Target, a response regulator transcription factor from Bacteroidota (possibly a single domain of it): MKELYDGGSPMSANIARKLVNLVRDTGKETAFMDVLSNREKEILQLLAKGLLYKEIANQLQITTGTVRVHIHKIYEKLHVQNRTEAINKAFGK

Starting antibody Fv: VH: QVQLVQSGSELKKPGASVRISCKASGYTFTDYIINWVRQAPGQGLEWMGWIYPGNGETTYAQAFTGRFVFSLDTSVNTAYLQINSLEAGDTAVYYCARMDEDIEEGFAYWGQGTLVTVSS VL: QSALTQPPSASGSPGQSVTISCTGTSSDVLRNNDVSWYQQHPGSAPKLIIYEDSKRPSGVPDRFSGSKSGNTASLTVSGLQAEDEADYYCSSDLGGIKYVFGGGTKLTVL

Folding the sequences together gives this model.
Amino acid sequence: MKELYDGGSPMSANIARKLVNLVRDTGKETAFMDVLSNREKEILQLLAKGLLYKEIANQLQITTGTVRVHIHKIYEKLHVQNRTEAINKAFGK
Amino acid sequence: QVQLVQSGSELKKPGASVRISCKASGYTFTDYIINWVRQAPGQGLEWMGWIYPGNGETTYAQAFTGRFVFSLDTSVNTAYLQINSLEAGDTAVYYCARMDEDIEEGFAYWGQGTLVTVSS
Amino acid sequence: QSALTQPPSASGSPGQSVTISCTGTSSDVLRNNDVSWYQQHPGSAPKLIIYEDSKRPSGVPDRFSGSKSGNTASLTVSGLQAEDEADYYCSSDLGGIKYVFGGGTKLTVL
């Protein structure tokens, strides 16, 4: 993973984001996941894979408004302010 | 084309109530969060909170818990902001705003604003 | 007091460039959160001109550019024109639980 970022040609931000999220998808879930509902866990796992809110909505067959409400609740329950913090807290190293 | 059209200006006395409407068109009203933003005369923008028409959930910024009430009438694609027990400090322009489907952060669509003047 | 600090004013002459800063009051506020910028002319609603730190909505001229380094975001308006005279606000969504605006910067074109 690190060799792709450090030794190669510049990568697009989208490709780099997807590669980082693939690495994070192998991380072990922490006890912080226990405060989340089943739907909230599902959405957070898709966030960790690098999906945009629109992509999450399409995959779960819900609206982007519903996705944002769930993300609001996830961040509130985890006491975080963004995707990176949420992923780190839920899937910690 | 997404539009948010707000009700007209209001002149009120302290202690009264006012209800501002924000009528949405050009999209599915229940799919997107409506945010409310205040701007006192000559001052900056202040986020007040949001309401989600899909399920009625609300979030209020700390300064706006109490006298400020968000509500909906989904049969006419309209969000409302009600301000109870008006004070002179409530004099401001009030905006409704919505994010774009493809933007994860930022209000792409704004109502034209509603001026509420509270004067004795 | 906002979590985002902007200078209260900025100025430049036609054809020049002006940069407006936006800094988080805590050292990580903007480092980990996307920034948007709004332009507001007197009597009008704000208009989104920059989102996700540096992207422009359709219809916004490329003389408006955004960048972010660490906890400081910058809006640069190049090739200043008279109509660029307006108030400019930075904004961020702090964890989806709180949306904040900077205090605003009045840009004057001399």

The site is largely helical, taking in target residues Leu52 to Lys54, much of Thr63 to Glu76, and Gln81 to Arg83. Antibody residues are marked HC (heavy chain) or LC (light chain), unmarked residues belong to the target, and numbering is sequential along each chain. Every structure and effect described here is computed, not measured. Each round is compared with the baseline, the best design up to that point.

Round 1 pairs HC I103W in CDR-H3 with LC G95L in CDR-L3, and ranks lower than the starting design. Both original residues bond through their backbones, HC Ile103 to Arg68 and LC Gly95 to Gln81. Larger side chains may crowd these close approaches, but the variant has no reliable pose to show this.

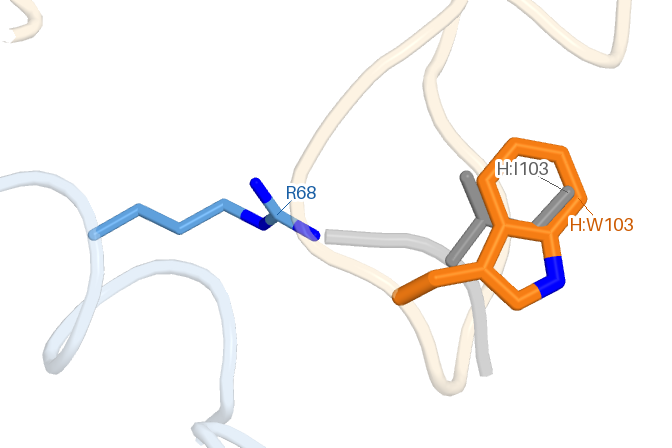
HC I103W near Arg68, overlaid on the earlier pose, with the old side chain gray, the new one orange and target residues blue. In every panel, a dashed line is a polar contact in that particular model; a bond that most other predictions lack is treated as absent in the text.

Round 2 makes LC L94A in CDR-L3, which outperforms the baseline in silico by a wide margin and is carried forward. Leucine and alanine both only graze Gln81, so the gain seems indirect. New packing appears between HC Thr59 and His72, LC Asn32 and Asn82, and LC Ile97 and Tyr53, while HC Glu101 eases off Lys54. A smaller side chain may let the neighboring loops settle against the target.

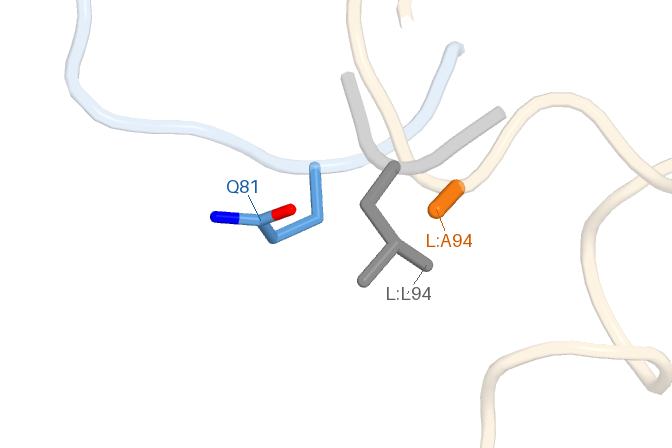
LC L94A beside Gln81.

Round 3 combines HC E57P in CDR-H2 with LC A94S and is predicted to be highly damaging. Proline cannot keep the salt bridge from HC Glu57 to Lys73 and merely brushes Val69. The serine gains a hydrogen bond to the Gln81 backbone, but LC Gly96 loses its bond to His72, LC Asn32 leaves Asn82, and LC Ile97 trades Tyr53 for Tyr75. One added hydrogen bond does not appear to offset these losses.

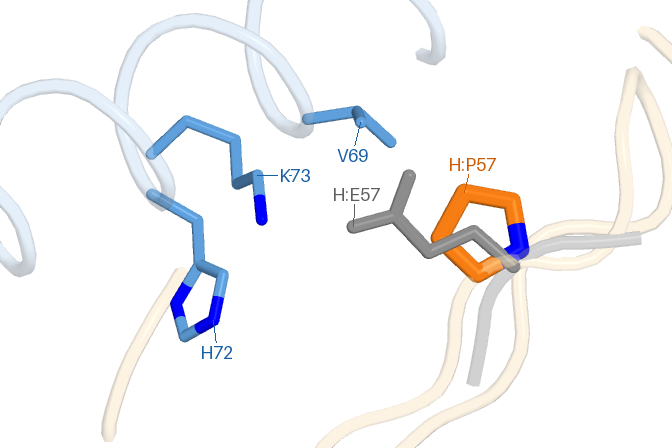
HC E57P with Val69, His72 and Lys73.

In round 4, HC Y52T in CDR-H2 ranks far lower. The tyrosine packs against Gly65, Thr66 and Val69 and hydrogen bonds to Thr63 and Thr66. Threonine retains a hydroxyl but probably lacks the reach and flat surface to cover this stretch of helix, and no dependable pose emerges.

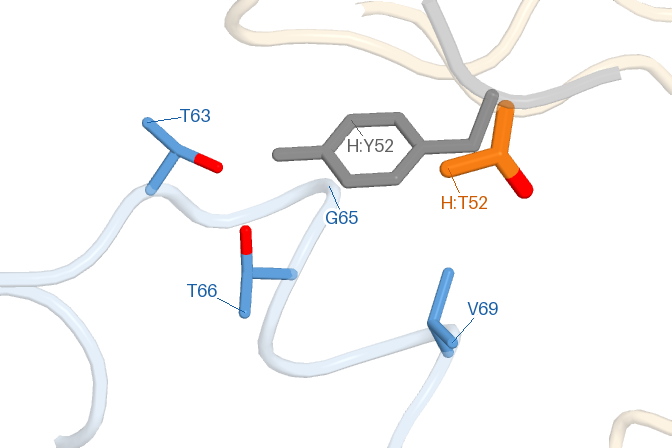
HC Y52T with Thr63, Gly65, Thr66 and Val69.

Round 5 brings together HC M99L and HC E104M in CDR-H3 with LC G95T, a set computed to be very unfavorable. In this baseline HC Met99 and LC Gly95 touch the target only lightly, whereas HC Glu104 packs on Leu52 and Tyr53, bonds to the Tyr53 backbone and uses its own backbone to bind Arg68. Losing that carboxylate is a plausible cost, though three edits and an uncertain pose leave the cause open.

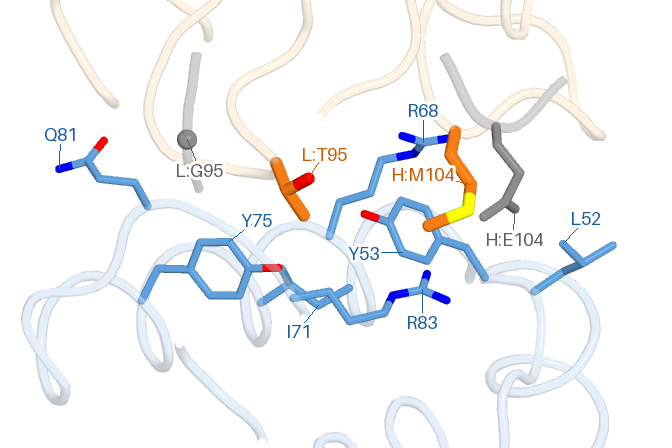
HC E104M and LC G95T overlaid on the earlier pose, near Leu52, Tyr53, Arg68, Tyr75, Gln81 and Arg83.

With HC E57W and LC I97M, round 6 underperforms badly in silico. Tryptophan removes the charge that pairs with Lys73, and flexible methionine replaces a branched CDR-L3 side chain nestled among Tyr53, Arg68, Ile71 and His72. Either could matter, and the model cannot place the variant with confidence.

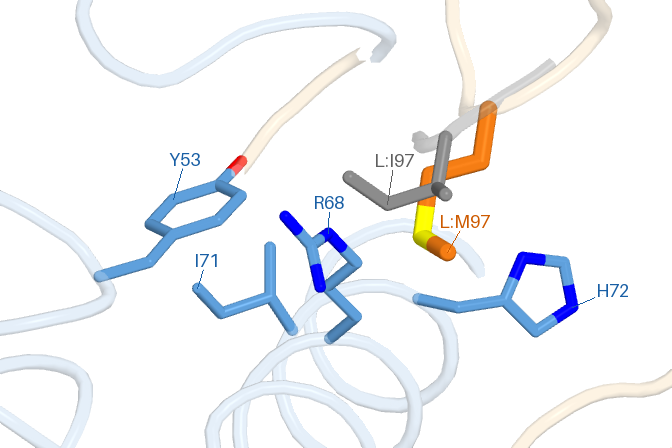
LC I97M among Tyr53, Arg68, Ile71 and His72.

Round 7 tries HC I33L in CDR-H1 with HC E57Y and ranks much lower. The leucine keeps isoleucine's contact with Arg68 but not with Val69. The tyrosine packs on Val69, His72 and Lys73 in place of the salt bridge, and the pose shifts, costing light chain contacts with Tyr53, His72 and Asn82. Three different replacements of HC Glu57 have now fared poorly, which suggests its charge matters, although each came with another edit.

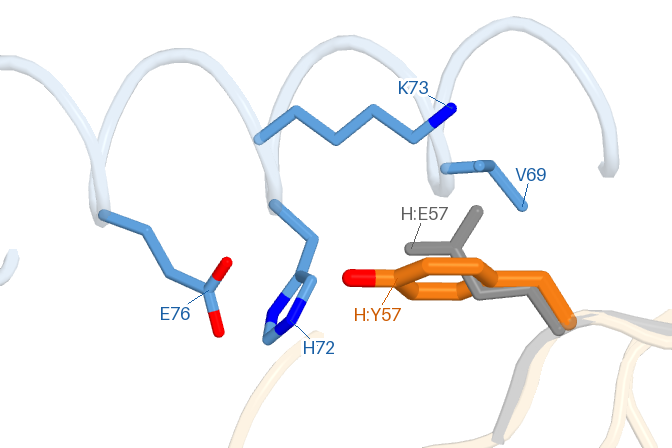
HC E57Y with Val69, His72, Lys73 and Glu76, the old binder overlaid on the new pose.

HC E104Y, alone in round 8, is predicted to be severely damaging and yields no trustworthy pose. Glutamate fits against Leu52 and Tyr53 and accepts a backbone hydrogen bond, close to the positive Arg68 and Arg83. A bulky, neutral ring probably suits neither the space nor the charge, in keeping with the methionine variant of round 5.

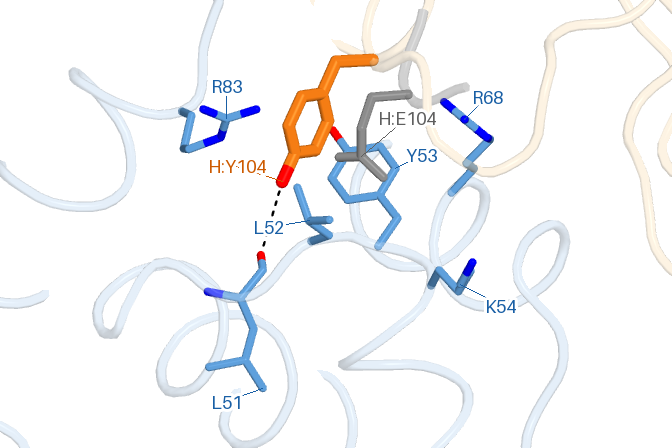
HC E104Y with Leu52, Tyr53, Lys54, Arg68 and Arg83.

Round 9 groups HC Y52E, HC N55A and LC I97V, and is computed to be strongly unfavorable. Glutamate puts a charge where a ring covered Gly65, Thr66 and Val69, valine shortens a well-packed side chain, and alanine replaces a CDR-H2 asparagine that just skims Val69. The pose is unresolved, but round 4 makes the missing ring a likely contributor.

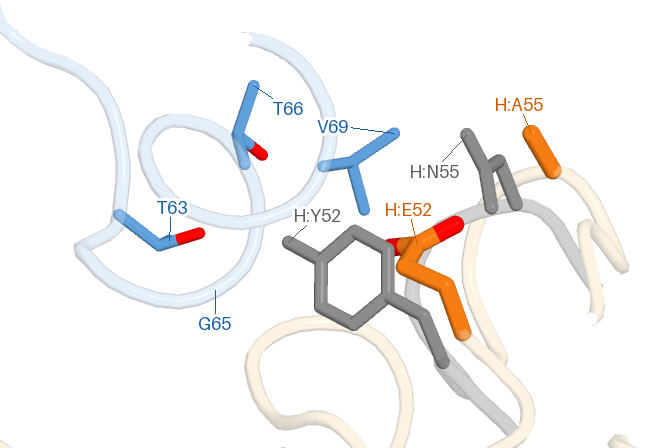
HC Y52E and HC N55A near Thr63, Gly65, Thr66 and Val69.

In round 10, LC N33L in CDR-L1 and LC Y99R in CDR-L3 rank far below the baseline, with no reliable pose. LC Asn33 only brushes Gln81 and Asn82, and LC Tyr99 does the same to Arg68. Such light contacts do not explain the drop, though a new arginine near Arg68 could be repelled.

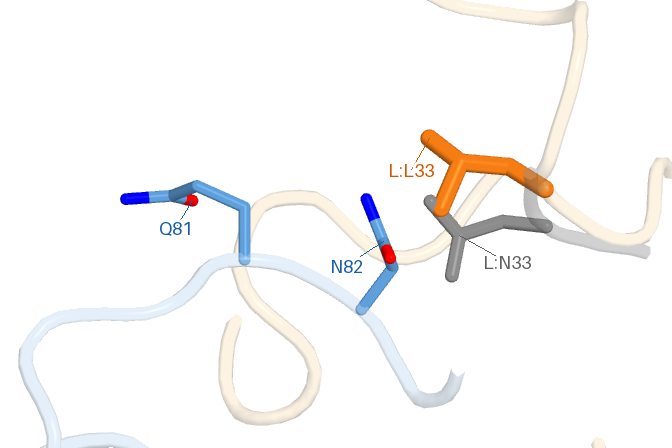
LC N33L beside Gln81 and Asn82, overlaid on the earlier pose.

Round 11 introduces HC Y52F and HC I103F, which are predicted to be tolerated, ranking about level with the baseline. HC Phe52 gives up the hydrogen bonds to Thr63 and Thr66 but still packs on Gly65, Thr66 and Val69, and HC Phe103 preserves the backbone bond to Arg68. Set beside round 4, this suggests that the ring at HC 52 counts for more than the hydroxyl. The baseline stays unchanged.

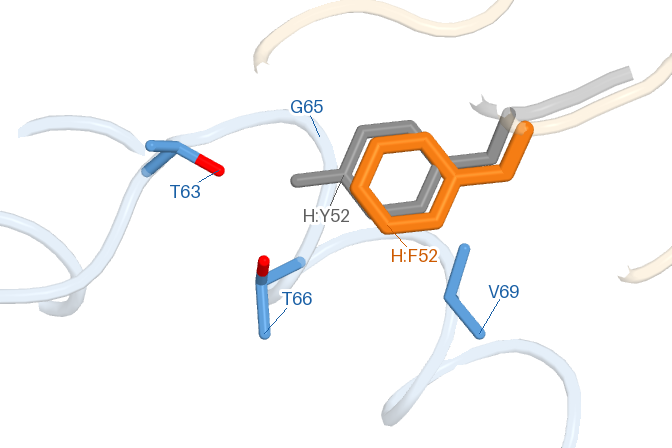
HC Y52F with Thr63, Gly65, Thr66 and Val69.

Round 12 tests HC I33Q, which underperforms heavily in silico. Isoleucine offers a nonpolar surface to Arg68 and Val69. A polar amide may be costly to bury there, although the variant's placement is too uncertain to tell.

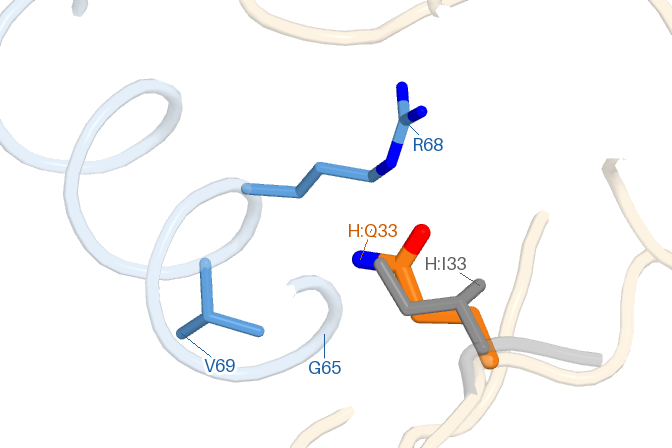
HC I33Q near Gly65, Arg68 and Val69, overlaid on the earlier pose.

Round 13 returns to LC G95L, now by itself, and it ranks far lower. Where glycine grazes Tyr75 and Gln81, leucine packs on Tyr75 and Asn82, and the pose shifts. LC Ile97 loses Tyr53 and Arg68 while gaining Tyr75, LC Asn32 loses Asn82, and HC Glu101 regains Lys54. The added bulk seems to push CDR-L3 out of place, which may also bear on rounds 1 and 5.

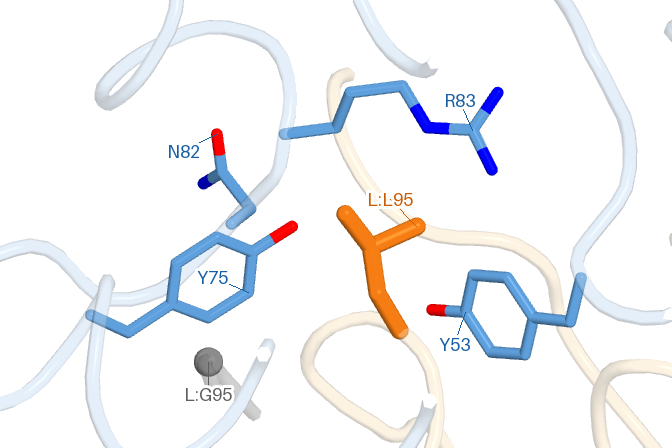
LC G95L with Tyr53, Tyr75, Asn82 and Arg83, the old binder overlaid on the new pose.

HC M99H and LC I97F, in round 14, are together predicted to be advantageous and enter the baseline. Histidine packs on Arg68, which methionine hardly reached. Phenylalanine keeps the contacts with Tyr53, Arg68 and Ile71 but not His72. HC Ile103 also loses its backbone bond to Arg68, and LC Lys98 its packing on His72. Flat rings often sit well against arginine, which may outweigh these losses, but neither edit can be credited alone.

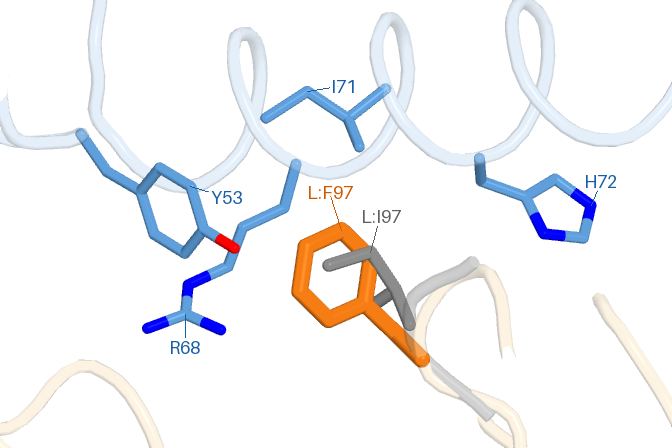
LC I97F among Tyr53, Arg68, Ile71 and His72.

Round 15 combines HC I33L, HC T59Y in CDR-H2 and HC E101D in CDR-H3; the set ranks higher and is carried forward. Leucine packs on Arg68 as isoleucine did. Tyrosine gives up threonine's hydrogen bond to His72 but still packs against it, perhaps more broadly. Aspartate lightly touches Thr64 as well as Lys54. These modest changes do not clearly explain the gain, but the acceptance of HC I33L here points toward HC E57Y as the problem in round 7.

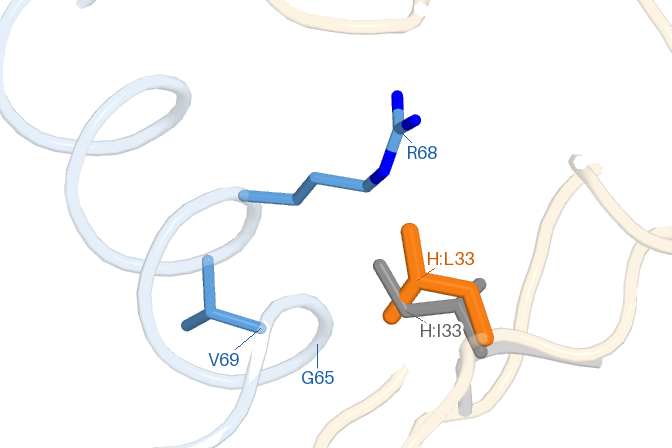
HC I33L with Gly65, Arg68 and Val69.

Round 16 applies HC Y52F, the reversion HC Y59T and LC F97L, and is computed to be highly unfavorable. HC Phe52 again keeps its packing without the hydrogen bonds, HC Thr59 recovers its bond to His72, and HC Asp101 gains one to Thr64. LC Leu97 contacts Arg68 and His72 but loses Tyr53 and Ile71. Since HC Phe52 and HC Thr59 were each acceptable in earlier designs, the lost ring at LC 97 is a reasonable suspect, though it is not isolated.

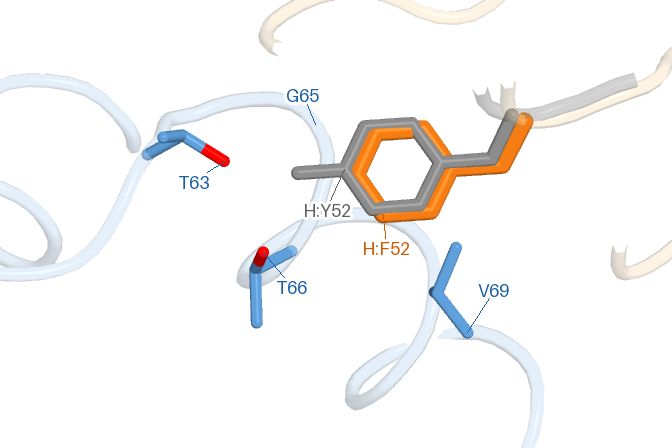
HC Y52F with Thr63, Gly65, Thr66 and Val69.

The best design overall comes from round 15 and carries HC I33L, T59Y, M99H and E101D with LC L94A and I97F. It ranks far higher than the starting design, and its interface is confidently predicted.

Final sequence: VH: QVQLVQSGSELKKPGASVRISCKASGYTFTDYLINWVRQAPGQGLEWMGWIYPGNGETYYAQAFTGRFVFSLDTSVNTAYLQINSLEAGDTAVYYCARHDDDIEEGFAYWGQGTLVTVSS VL: QSALTQPPSASGSPGQSVTISCTGTSSDVLRNNDVSWYQQHPGSAPKLIIYEDSKRPSGVPDRFSGSKSGNTASLTVSGLQAEDEADYYCSSDAGGFKYVFGGGTKLTVL

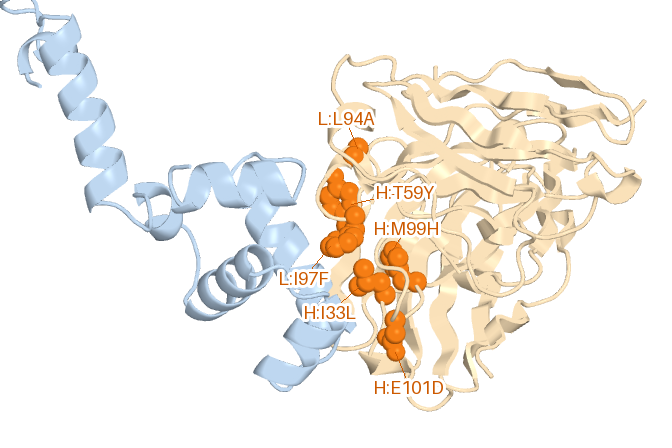
The final complex, with the target pale blue, the antibody pale orange and the side chains that differ from the start as orange spheres.

For this target, the predictions favor a packed center around Arg68, formed by nonpolar HC Leu33 and the rings of HC His99 and LC Phe97, the last also reaching Tyr53 and Ile71. They favor an aromatic ring at HC 52 over Gly65, Thr66 and Val69, with HC Trp50 and HC Tyr59 against His72. Around this center, charges pair up in the final model: HC Glu57 with Lys73, HC Asp102 with Lys54, HC Glu104 with Arg83, and LC Lys98 with Glu76. HC Glu105 adds a hydrogen bond to Tyr53, while the backbones of HC Asp31 and LC Gly96 bond to Gly65 and His72.

The predictions also favor small residues in CDR-L3, alanine at LC 94 and glycine at LC 95. They argue against bulk at those positions, glutamine at HC 33, removing the ring at HC 52, and replacing the glutamate at HC 104 or, less certainly, HC 57. New contacts that come with a shifted pose are best treated with caution.